# Side-chain swaps in an antibody against a Panacea domain protein

The starting design was an antibody Fv, modelled against an antitoxin SocA-like Panacea domain-containing protein from Bacillaceae.

Target: MNMVYSAMDVANYIIQQSLANEKPISNLKLQKILYYLQARYLVDYGKPLFNDDIQKWKYGPVVKSVYHEYKNYGSSAIRNVSSILNVETDDAGKIKDIRFEPFDDSCLLPSDKDIIFETVKNLNKFGAFELVGFTHEHSIWKDHEREILLNISEPYTTKEIEDFFKNNKQEQIWLH

Starting design: VH: QVQLVQSGAEVKKPGSSVKVSCKASGGTFGTEIFSWVRQAPGQGLEWMGGILPSIGKANYAQKFQGRVTITADESSAYMELSSLRSEDTAVYYCATEQKIDYLYLLAYWGQGTLVTVSS VL: DIQMTQSPSTLSASVGDRVTITCRASQNIDDALAWYQQKPGKAPNLLIYKASTLHTGVPSRFSGSGSGTEFTLTISSLQPDDLATYYCQQLFEDDTFGQGTKVEVK

The two are predicted to dock like this:
């Protein structure tokens, strides 16, 4: 029974586990891991892991909100999990309070945590730019390369991600 | 080898507009991105925007949004800058990108067009 | 945005001198850096990409080094033809240029 999460919760769980395992990851690598996780869930369950759009950027797939949260690290490994923005509303839907709280991974189901752990483990053998190179050869990125460079491309659709990976099983690099 | 030839120097008054042309030859015009980069006297290089002529779509740096219009025809790209100010005095270059490995570099440049804005 | 700071702003050197120009990024950009040469009255020319790889046709007296936040362009033996302004450009995001280093030949 799979939840559809925010990409930020998934990203922060990945960062938390990478820090606990003393194998911190860069923002660029985090973005590629998110892309492959979404692809895995679309292929295996026909449902996305998270509800955020994945953008087609110069250095491959990117979840914009997560990228901007961690952009100040540049190419350096992420050293801290960011606090979570919480917005409290009243019964009329008006904003009552805004708070930043520590990340709490209890929002993720244990079964999803296991899949995330396995996927990160299998992707960790690749460098960030190596993963970029792989995504540049995917037709769903490559066919739009010039639009991407000019920053006028549309996001990935879940349909095109699912169809691409189902038709190109060699690209399912999370399996090994 | 791609060659880019730009229109000649211009002298403009504040508040007016300028349109600089860039004619491409020796390459594939419609499938490459054509960028516009300016250089004020004694200053560095500043990307203004670019166009993909095959689909006729352009994108602009935030600083120039609303003042710059980039267009193309079958062999040329054009940059028009409106509401000119004295700080717009610069050399304006067109350039195309080349992919080398995973990087995109401005490999081919026009000769530049000096635009002087003075009262 | 990633800021690129070059130093020095201007230098004078004699023919045959070793010249070193430094470029610093405000964030880690790995090796995503290019160097350009701009001779007076001319458009920039690509010299080096990926911090240290010479572009085709660039003389071997040019070399680049560095990664992360600090990068160096070196001219091992300055020639009269090397009179130019040199720019670094980060290629990690938004393609920001440094402000330039003008090299004058004594």
């Amino acid at each position: 029974m799979n939840m559809v999460y925010s990409a930020m919760d998934v990203a922060n769980y990945i960062i938390q586990q990478s820090l606990a395992n003393e194998k911190p990851i860069s923002n660029l690598k985090l973005q590629k891991i998110l892309y492959y996780l979404q692809a895995r869930y679309l292929v295996d369950y026909g449902k996305p892991l998270f509800n955020d759009d994945i953008q087609k950027w110069k250095y491959g797939p990117v979840v914009k909100s997560v990228y901007h949260e961690y952009k100040n690290y540049g190419s350096s490994a992420i050293r801290n999990v960011s606090s979570i923005l919480n917005v409290e509303t009243d019964d009329a839907g008006k904003i009552k309070d805004i708070r930043f709280e520590p990340f709490d991974d209890s929002c993720l189901l244990p079964s999803d945590k296991d899949i995330i752990f396995e996927t990160v483990k299998n992707l960790n053998k690749f460098g960030a730019f190596e993963l970029v190179g792989f995504t540049h050869e995917h037709s769903i990125w490559k066919d739009h390369e010039r639009e991407i460079l000019l920053n006028i491309s549309e996001p990935y659709t879940t349909k095109e991600i699912e169809d691409f990976f189902k038709n190109n099983k060699q690209e399912q690099i999370w399996l090994h | 080898q791609v060659q880019l030839v730009q229109s000649g120097a211009e002298v403009k008054k504040p508040g007016s507009s300028v349109k600089v042309s860039c004619k491409a030859s020796g390459g594939t015009f419609g499938t490459e991105i054509f960028s516009w980069v300016r250089q004020a006297p004694g200053q560095g290089l500043e990307w203004m925007g670019g166009i993909l002529p095959s689909i006729g779509k352009a994108n602009y740096a935030q600083k120039f949004q609303g003042r710059v219009t980039i267009t193309a025809d079958e062999s040329s790209a054009y940059m028009e800058l409106s509401s000119l100010r004295s700080e717009d005095t610069a050399v304006y270059y067109c350039a195309t990108e080349q992919k080398i490995d995973y990087l995109y570099l401005l490999a081919y440049w026009g000769q530049g067009t000096l635009v002087t804005v003075s009262s | 945005d990633i800021q690129m700071t070059q130093s020095p702003s201007t230098l004078s050197a004699s023919v045959g001198d070793r010249v070193t120009i430094t470029c610093r990024a405000s964030q880690n950009i790995d090796d995503a850096l290019a160097w350009y040469q701009q001779k007076p009255g001319k458009a920039p020319n690509l010299l080096i990409y990926k911090a240290s790889t010479l572009h085709t046709g660039v003389p071997s007296r040019f070399s680049g080094s560095g990664s992360g936040t600090e990068f160096t362009l070196t001219i091992s033996s300055l020639q009269p033809d090397d009179l130019a302004t040199y720019y670094c450009q980060q290629l990690f995001e938004d393609d920001t240029f440094g402000q330039g280093t003008k090299v004058e030949v004594k």

Binder residues are labelled heavy or light and numbered sequentially along each chain, not by an antibody scheme. All other residues are the target's.

The heavy chain lay against the helix bearing Glu145, Arg146, Leu149 and Leu150, with salt bridges from heavy Glu32 to Arg146 and heavy Lys99 to Glu145. The light chain met the loops around Tyr59 and Ser75, and paired light Glu93 with Lys71 and light Asp95 with Lys58.

All structures and outcomes here came from computation rather than experiment. Each trial altered the template, meaning the best design so far, and was compared with it.

## Trial 1: heavy Thr31 to Asn, heavy Tyr104 to Phe

Heavy Thr31 made a backbone hydrogen bond to Arg146, while heavy Tyr104 lay against Lys58, Glu145 and Leu149, hydrogen-bonding to Glu145. The pair of swaps was predicted to bind more tightly, and both entered the template.

Heavy Asn31 kept the backbone bond. Heavy Phe104 kept the ring's packing without its hydrogen bond, and heavy Lys99 gained a hydrogen bond to His136. The hydroxyl seemed dispensable, though neither swap could be credited alone.

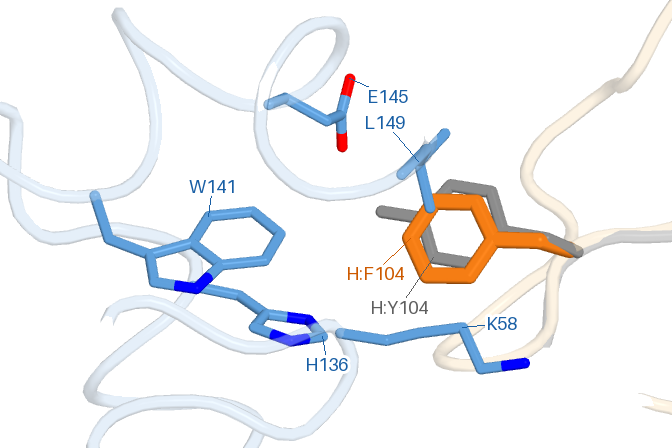
Heavy Tyr104 (gray) to Phe (orange), with target Lys58, His136, Trp141, Glu145 and Leu149 in blue. Each close-up shows one of several predicted models, with close polar atoms joined by dashes; a bond that most other predictions lack is treated as absent in the text.

## Trial 2: heavy Ile33 to Gln, light Glu93 to Met

Heavy Ile33 rested on Arg146, Leu149 and Leu150; light Glu93 hydrogen-bonded to Tyr67 and paired with Lys71. This variant underperformed by a wide margin in silico.

Heavy Gln33 lost Arg146, and light Met93 traded its polar bonds for packing against Trp57, Tyr59 and Tyr67. Either the missing charge or a polar amide beside leucines could have been responsible.

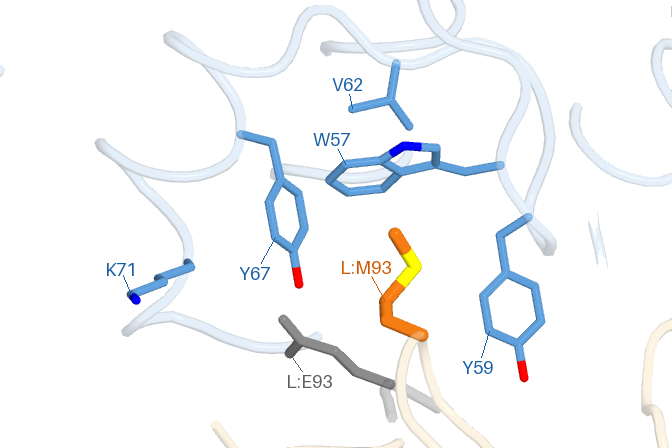
Light Glu93 to Met, with target Trp57, Tyr59, Tyr67 and Lys71.

## Trial 3: heavy Ile55 to Lys

In the template, heavy Ile55 touched Glu147 and Ile152. Predicted binding was essentially unchanged, so isoleucine stayed. The lysine touched only Glu147 and formed no salt bridge, suggesting that the Ile152 contact mattered little.

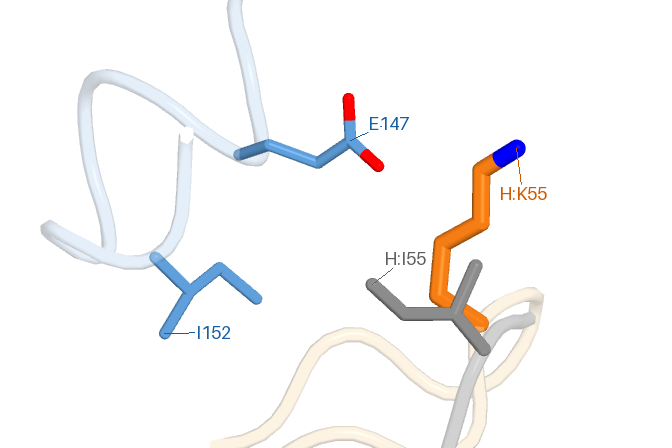
Heavy Ile55 to Lys, with target Glu147 and Ile152.

## Trial 4: light Ile29 to Asn

Light Ile29 only grazed Ser75. With asparagine, the design was predicted to bind more weakly. The slight contact remained, but light Phe92 lost Ser75 and light Glu93 lost its salt bridge to Lys71. The isoleucine may have braced the neighbouring loop that carried them.

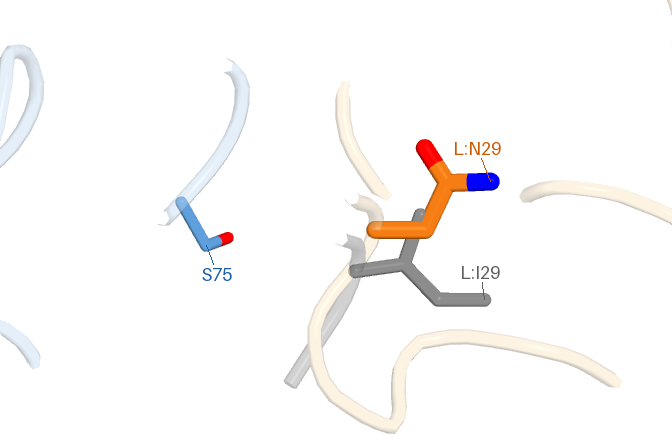
Light Ile29 to Asn, with target Ser75.

## Trial 5: light Leu91 to Phe

Light Leu91 hydrogen-bonded to Tyr59 through its backbone. The swap underperformed in silico. That bond survived, while heavy Lys99 settled against Glu145 and lost its hydrogen bond to His136. Perhaps the larger ring crowded the adjacent heavy-chain loop.

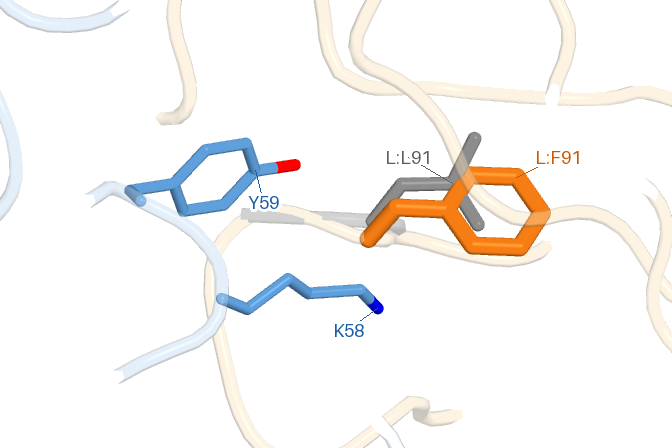
Light Leu91 to Phe, with target Lys58 and Tyr59.

## Trial 6: heavy Phe104 to Tyr, light Glu93 to Gln

Heavy Phe104 sat against Lys58, Glu145 and Leu149, and light Glu93 engaged Tyr67 and Lys71. Weaker binding was predicted for the combination.

The restored tyrosine regained its hydrogen bond to Glu145, while light Gln93 still bonded to Tyr67 but lost Lys71. Removing the charge was a plausible cause, although the returning hydroxyl could have contributed.

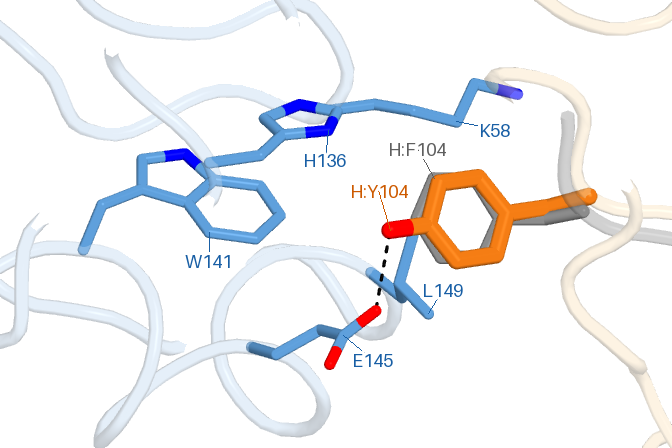
Heavy Phe104 to Tyr, with target Lys58, Glu145 and Leu149.

## Trial 7: heavy Asn59 to Leu

Heavy Asn59 leaned on Leu150 and hydrogen-bonded to its backbone. In silico the swap made little difference, and it was not kept.

Leucine preserved the packing without the bond, heavy Leu52 shifted from Glu147 to Leu150, and heavy Lys99 lost its salt bridge. Nonpolar contact around Leu150 may have offset the polar losses.

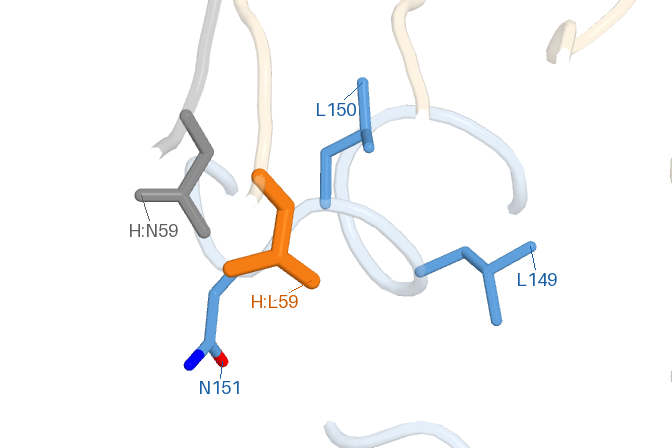
Heavy Asn59 to Leu, with target Leu149, Leu150 and Asn151.

## Trial 8: heavy Lys99 to Phe

Heavy Lys99 hydrogen-bonded to His136 and paired with Glu145. The variant was predicted to bind far more weakly. It could not be placed reliably on the target, leaving its contacts unknown. A rigid, uncharged ring was probably a poor substitute for a flexible amine among polar partners.

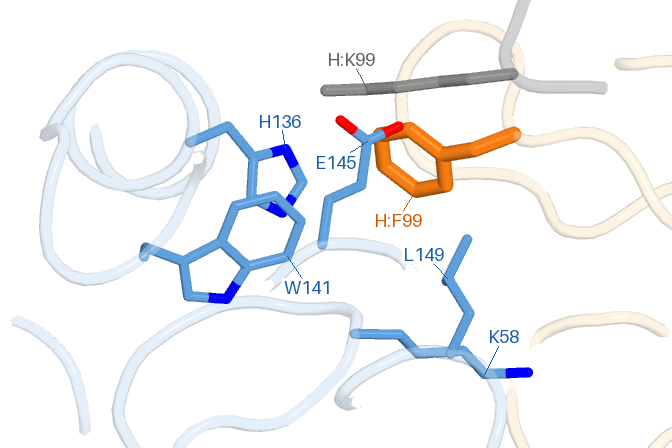
Heavy Lys99 to Phe, with target His136, Trp141 and Glu145.

## Trial 9: heavy Leu52 to Ile

Heavy Leu52 lay across Arg146 and Glu147. Its isomer performed about equally in silico, leaving the template unchanged. Heavy Ile52 also reached Leu150, but heavy Ile33 lost that residue, so the packing seemed mostly redistributed.

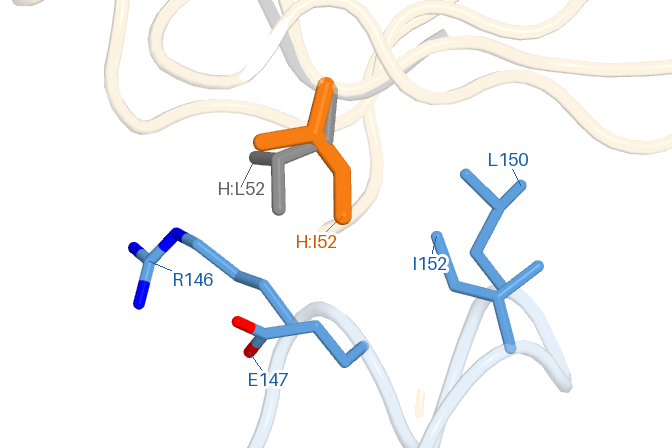
Heavy Leu52 to Ile, with target Arg146, Glu147 and Leu150.

## Trial 10: heavy Ile55 to Leu, heavy Tyr102 to Arg

Heavy Ile55 contacted Glu147 and Ile152, and heavy Tyr102 rested against Phe129. Together, the swaps underperformed in silico.

Heavy Leu55 kept only Glu147, heavy Arg102 merely brushed Phe129 and its neighbours, and heavy Lys99 lost its bond to His136. Since lysine at heavy position 55 had shed Ile152 harmlessly, the lost aromatic packing was the likelier cause, though it was not tested alone.

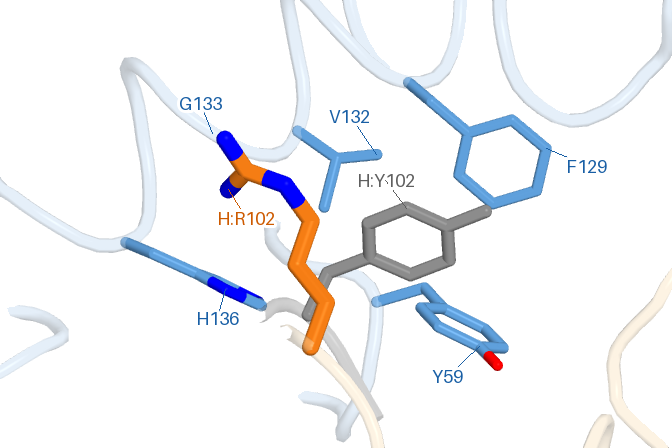
Heavy Tyr102 to Arg, with target Tyr59, Phe129, Gly133 and His136.

## Trial 11: light Glu93 to Asp

Light Glu93 lay against both Tyr67 and Lys71, besides its polar bonds to them. Shortening it gave tighter predicted binding, and the swap joined the template.

Light Asp93 retained the hydrogen bond and salt bridge, giving up only the packing against Lys71. No new contact explained the gain; a shorter acid may have sacrificed less flexibility to make the same bonds.

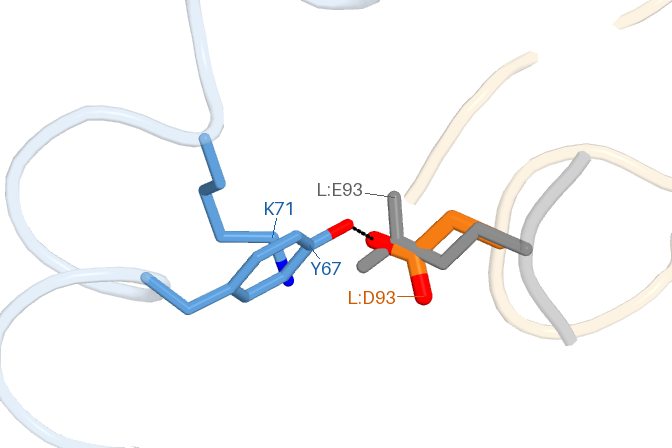
Light Glu93 to Asp, with target Tyr67 and Lys71.

## Trial 12: heavy Glu97 to Lys, light Asp94 to Asn

Heavy Glu97 touched Leu149, and light Asp94 skimmed Lys71. Far weaker binding was predicted, and no trustworthy model of the complex emerged. Both swaps removed negative charge, which may have been unfavorable near the target's lysines and arginine, or may have unsettled the binder's loops.

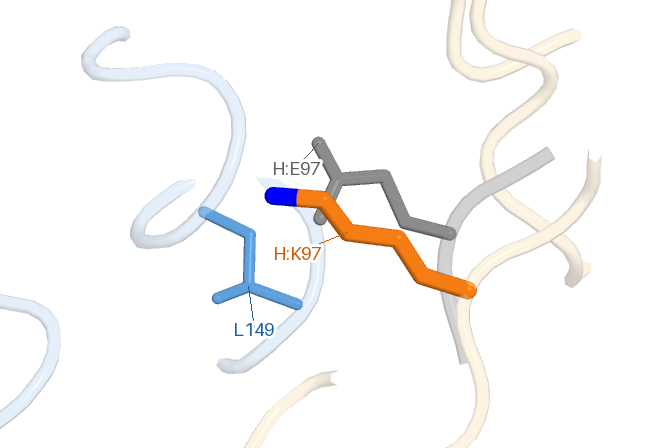
Heavy Glu97 to Lys, with target Leu149.

## Trial 13: heavy Asn59 to Tyr, light Phe92 to Met

Heavy Asn59 bonded to the Leu150 backbone, while light Phe92 covered Gly74 and Ser75. The design greatly underperformed in silico, and its position on the target was uncertain. Tyrosine might have been too bulky where leucine had fitted, or the glycine-containing loop might have favored a flat ring.

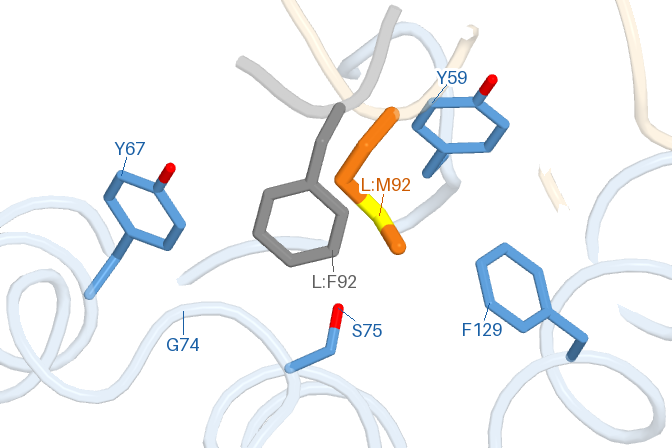
Light Phe92 to Met, with target Tyr59, Gly74 and Ser75.

## Trial 14: heavy Ile33 to Val

Heavy Ile33 nestled among Arg146, Leu149 and Leu150. The valine version outperformed the template in silico and replaced it.

Heavy Val33 kept the same partners. Heavy Lys99 lost its salt bridge but now lay closely against His136, Trp141 and Glu145. A smaller, still nonpolar side chain may have let the heavy chain seat more snugly.

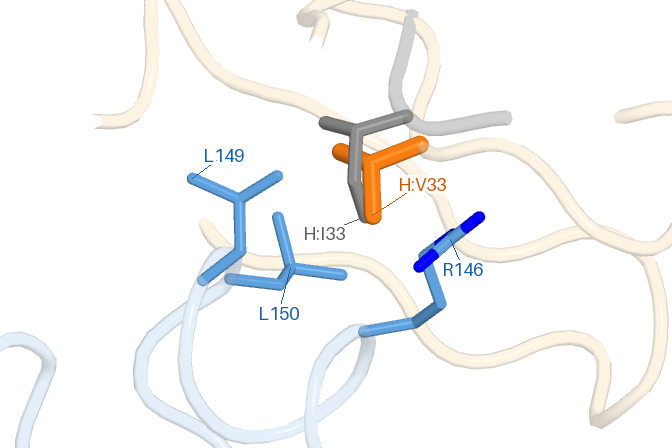
Heavy Ile33 to Val, with target Arg146, Leu149 and Leu150.

## Trial 15: light Ile29 to Leu

Light Ile29 still made only glancing contact with Ser75. The leucine variant was predicted to bind more weakly and was dropped.

Its own contact was unchanged, but light Asp93 lost its bonds to Tyr67 and Lys71. Since polar and nonpolar replacements both disturbed light position 93, isoleucine's particular shape probably mattered.

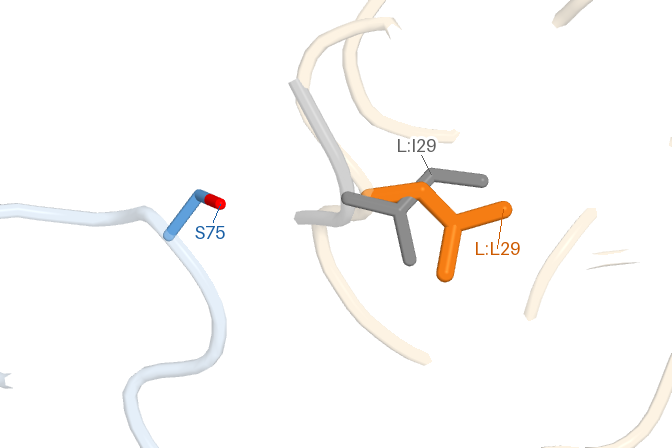
Light Ile29 to Leu, with target Ser75.

## The final design

The best design came from trial 14 and was predicted to bind far more tightly than the start, with a confidently modelled interface. It carried heavy Thr31 to Asn, heavy Ile33 to Val, heavy Tyr104 to Phe and light Glu93 to Asp.

Final design: VH: QVQLVQSGAEVKKPGSSVKVSCKASGGTFGNEVFSWVRQAPGQGLEWMGGILPSIGKANYAQKFQGRVTITADESSAYMELSSLRSEDTAVYYCATEQKIDYLFLLAYWGQGTLVTVSS VL: DIQMTQSPSTLSASVGDRVTITCRASQNIDDALAWYQQKPGKAPNLLIYKASTLHTGVPSRFSGSGSGTEFTLTISSLQPDDLATYYCQQLFDDDTFGQGTKVEVK

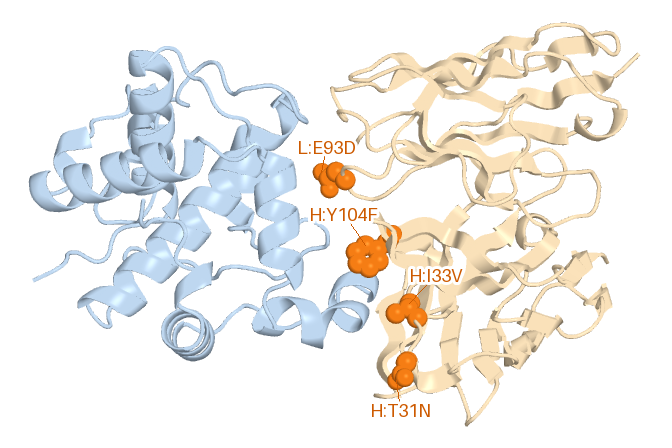
The final complex, with the target pale blue, the binder pale orange and the changed side chains as orange spheres.

## What this target wanted

On the heavy chain, the predictions favored a compact nonpolar residue at position 33 against Leu149 and Leu150, and lysine at 99 beside His136 and Trp141, even without its salt bridge. Tyrosine at heavy 102 against Phe129 and phenylalanine at heavy 104 also appeared suitable, on evidence from paired swaps. Heavy 52, 55 and 59 each tolerated a substitution.

On the light chain, they favored a short acid at position 93 for Tyr67 and Lys71, with isoleucine at 29 and leucine at 91 apparently in supporting roles. The salt bridges from heavy Glu32 to Arg146 and light Asp95 to Lys58 persisted but went untested.

The predictions argued against phenylalanine at heavy 99 or light 91 and, less certainly, against removing the acids at heavy 97 and light 94 or combining bulk at heavy 59 with loss of the ring at light 92. They also favored leaving light Ile29 alone, however little of the target it touched.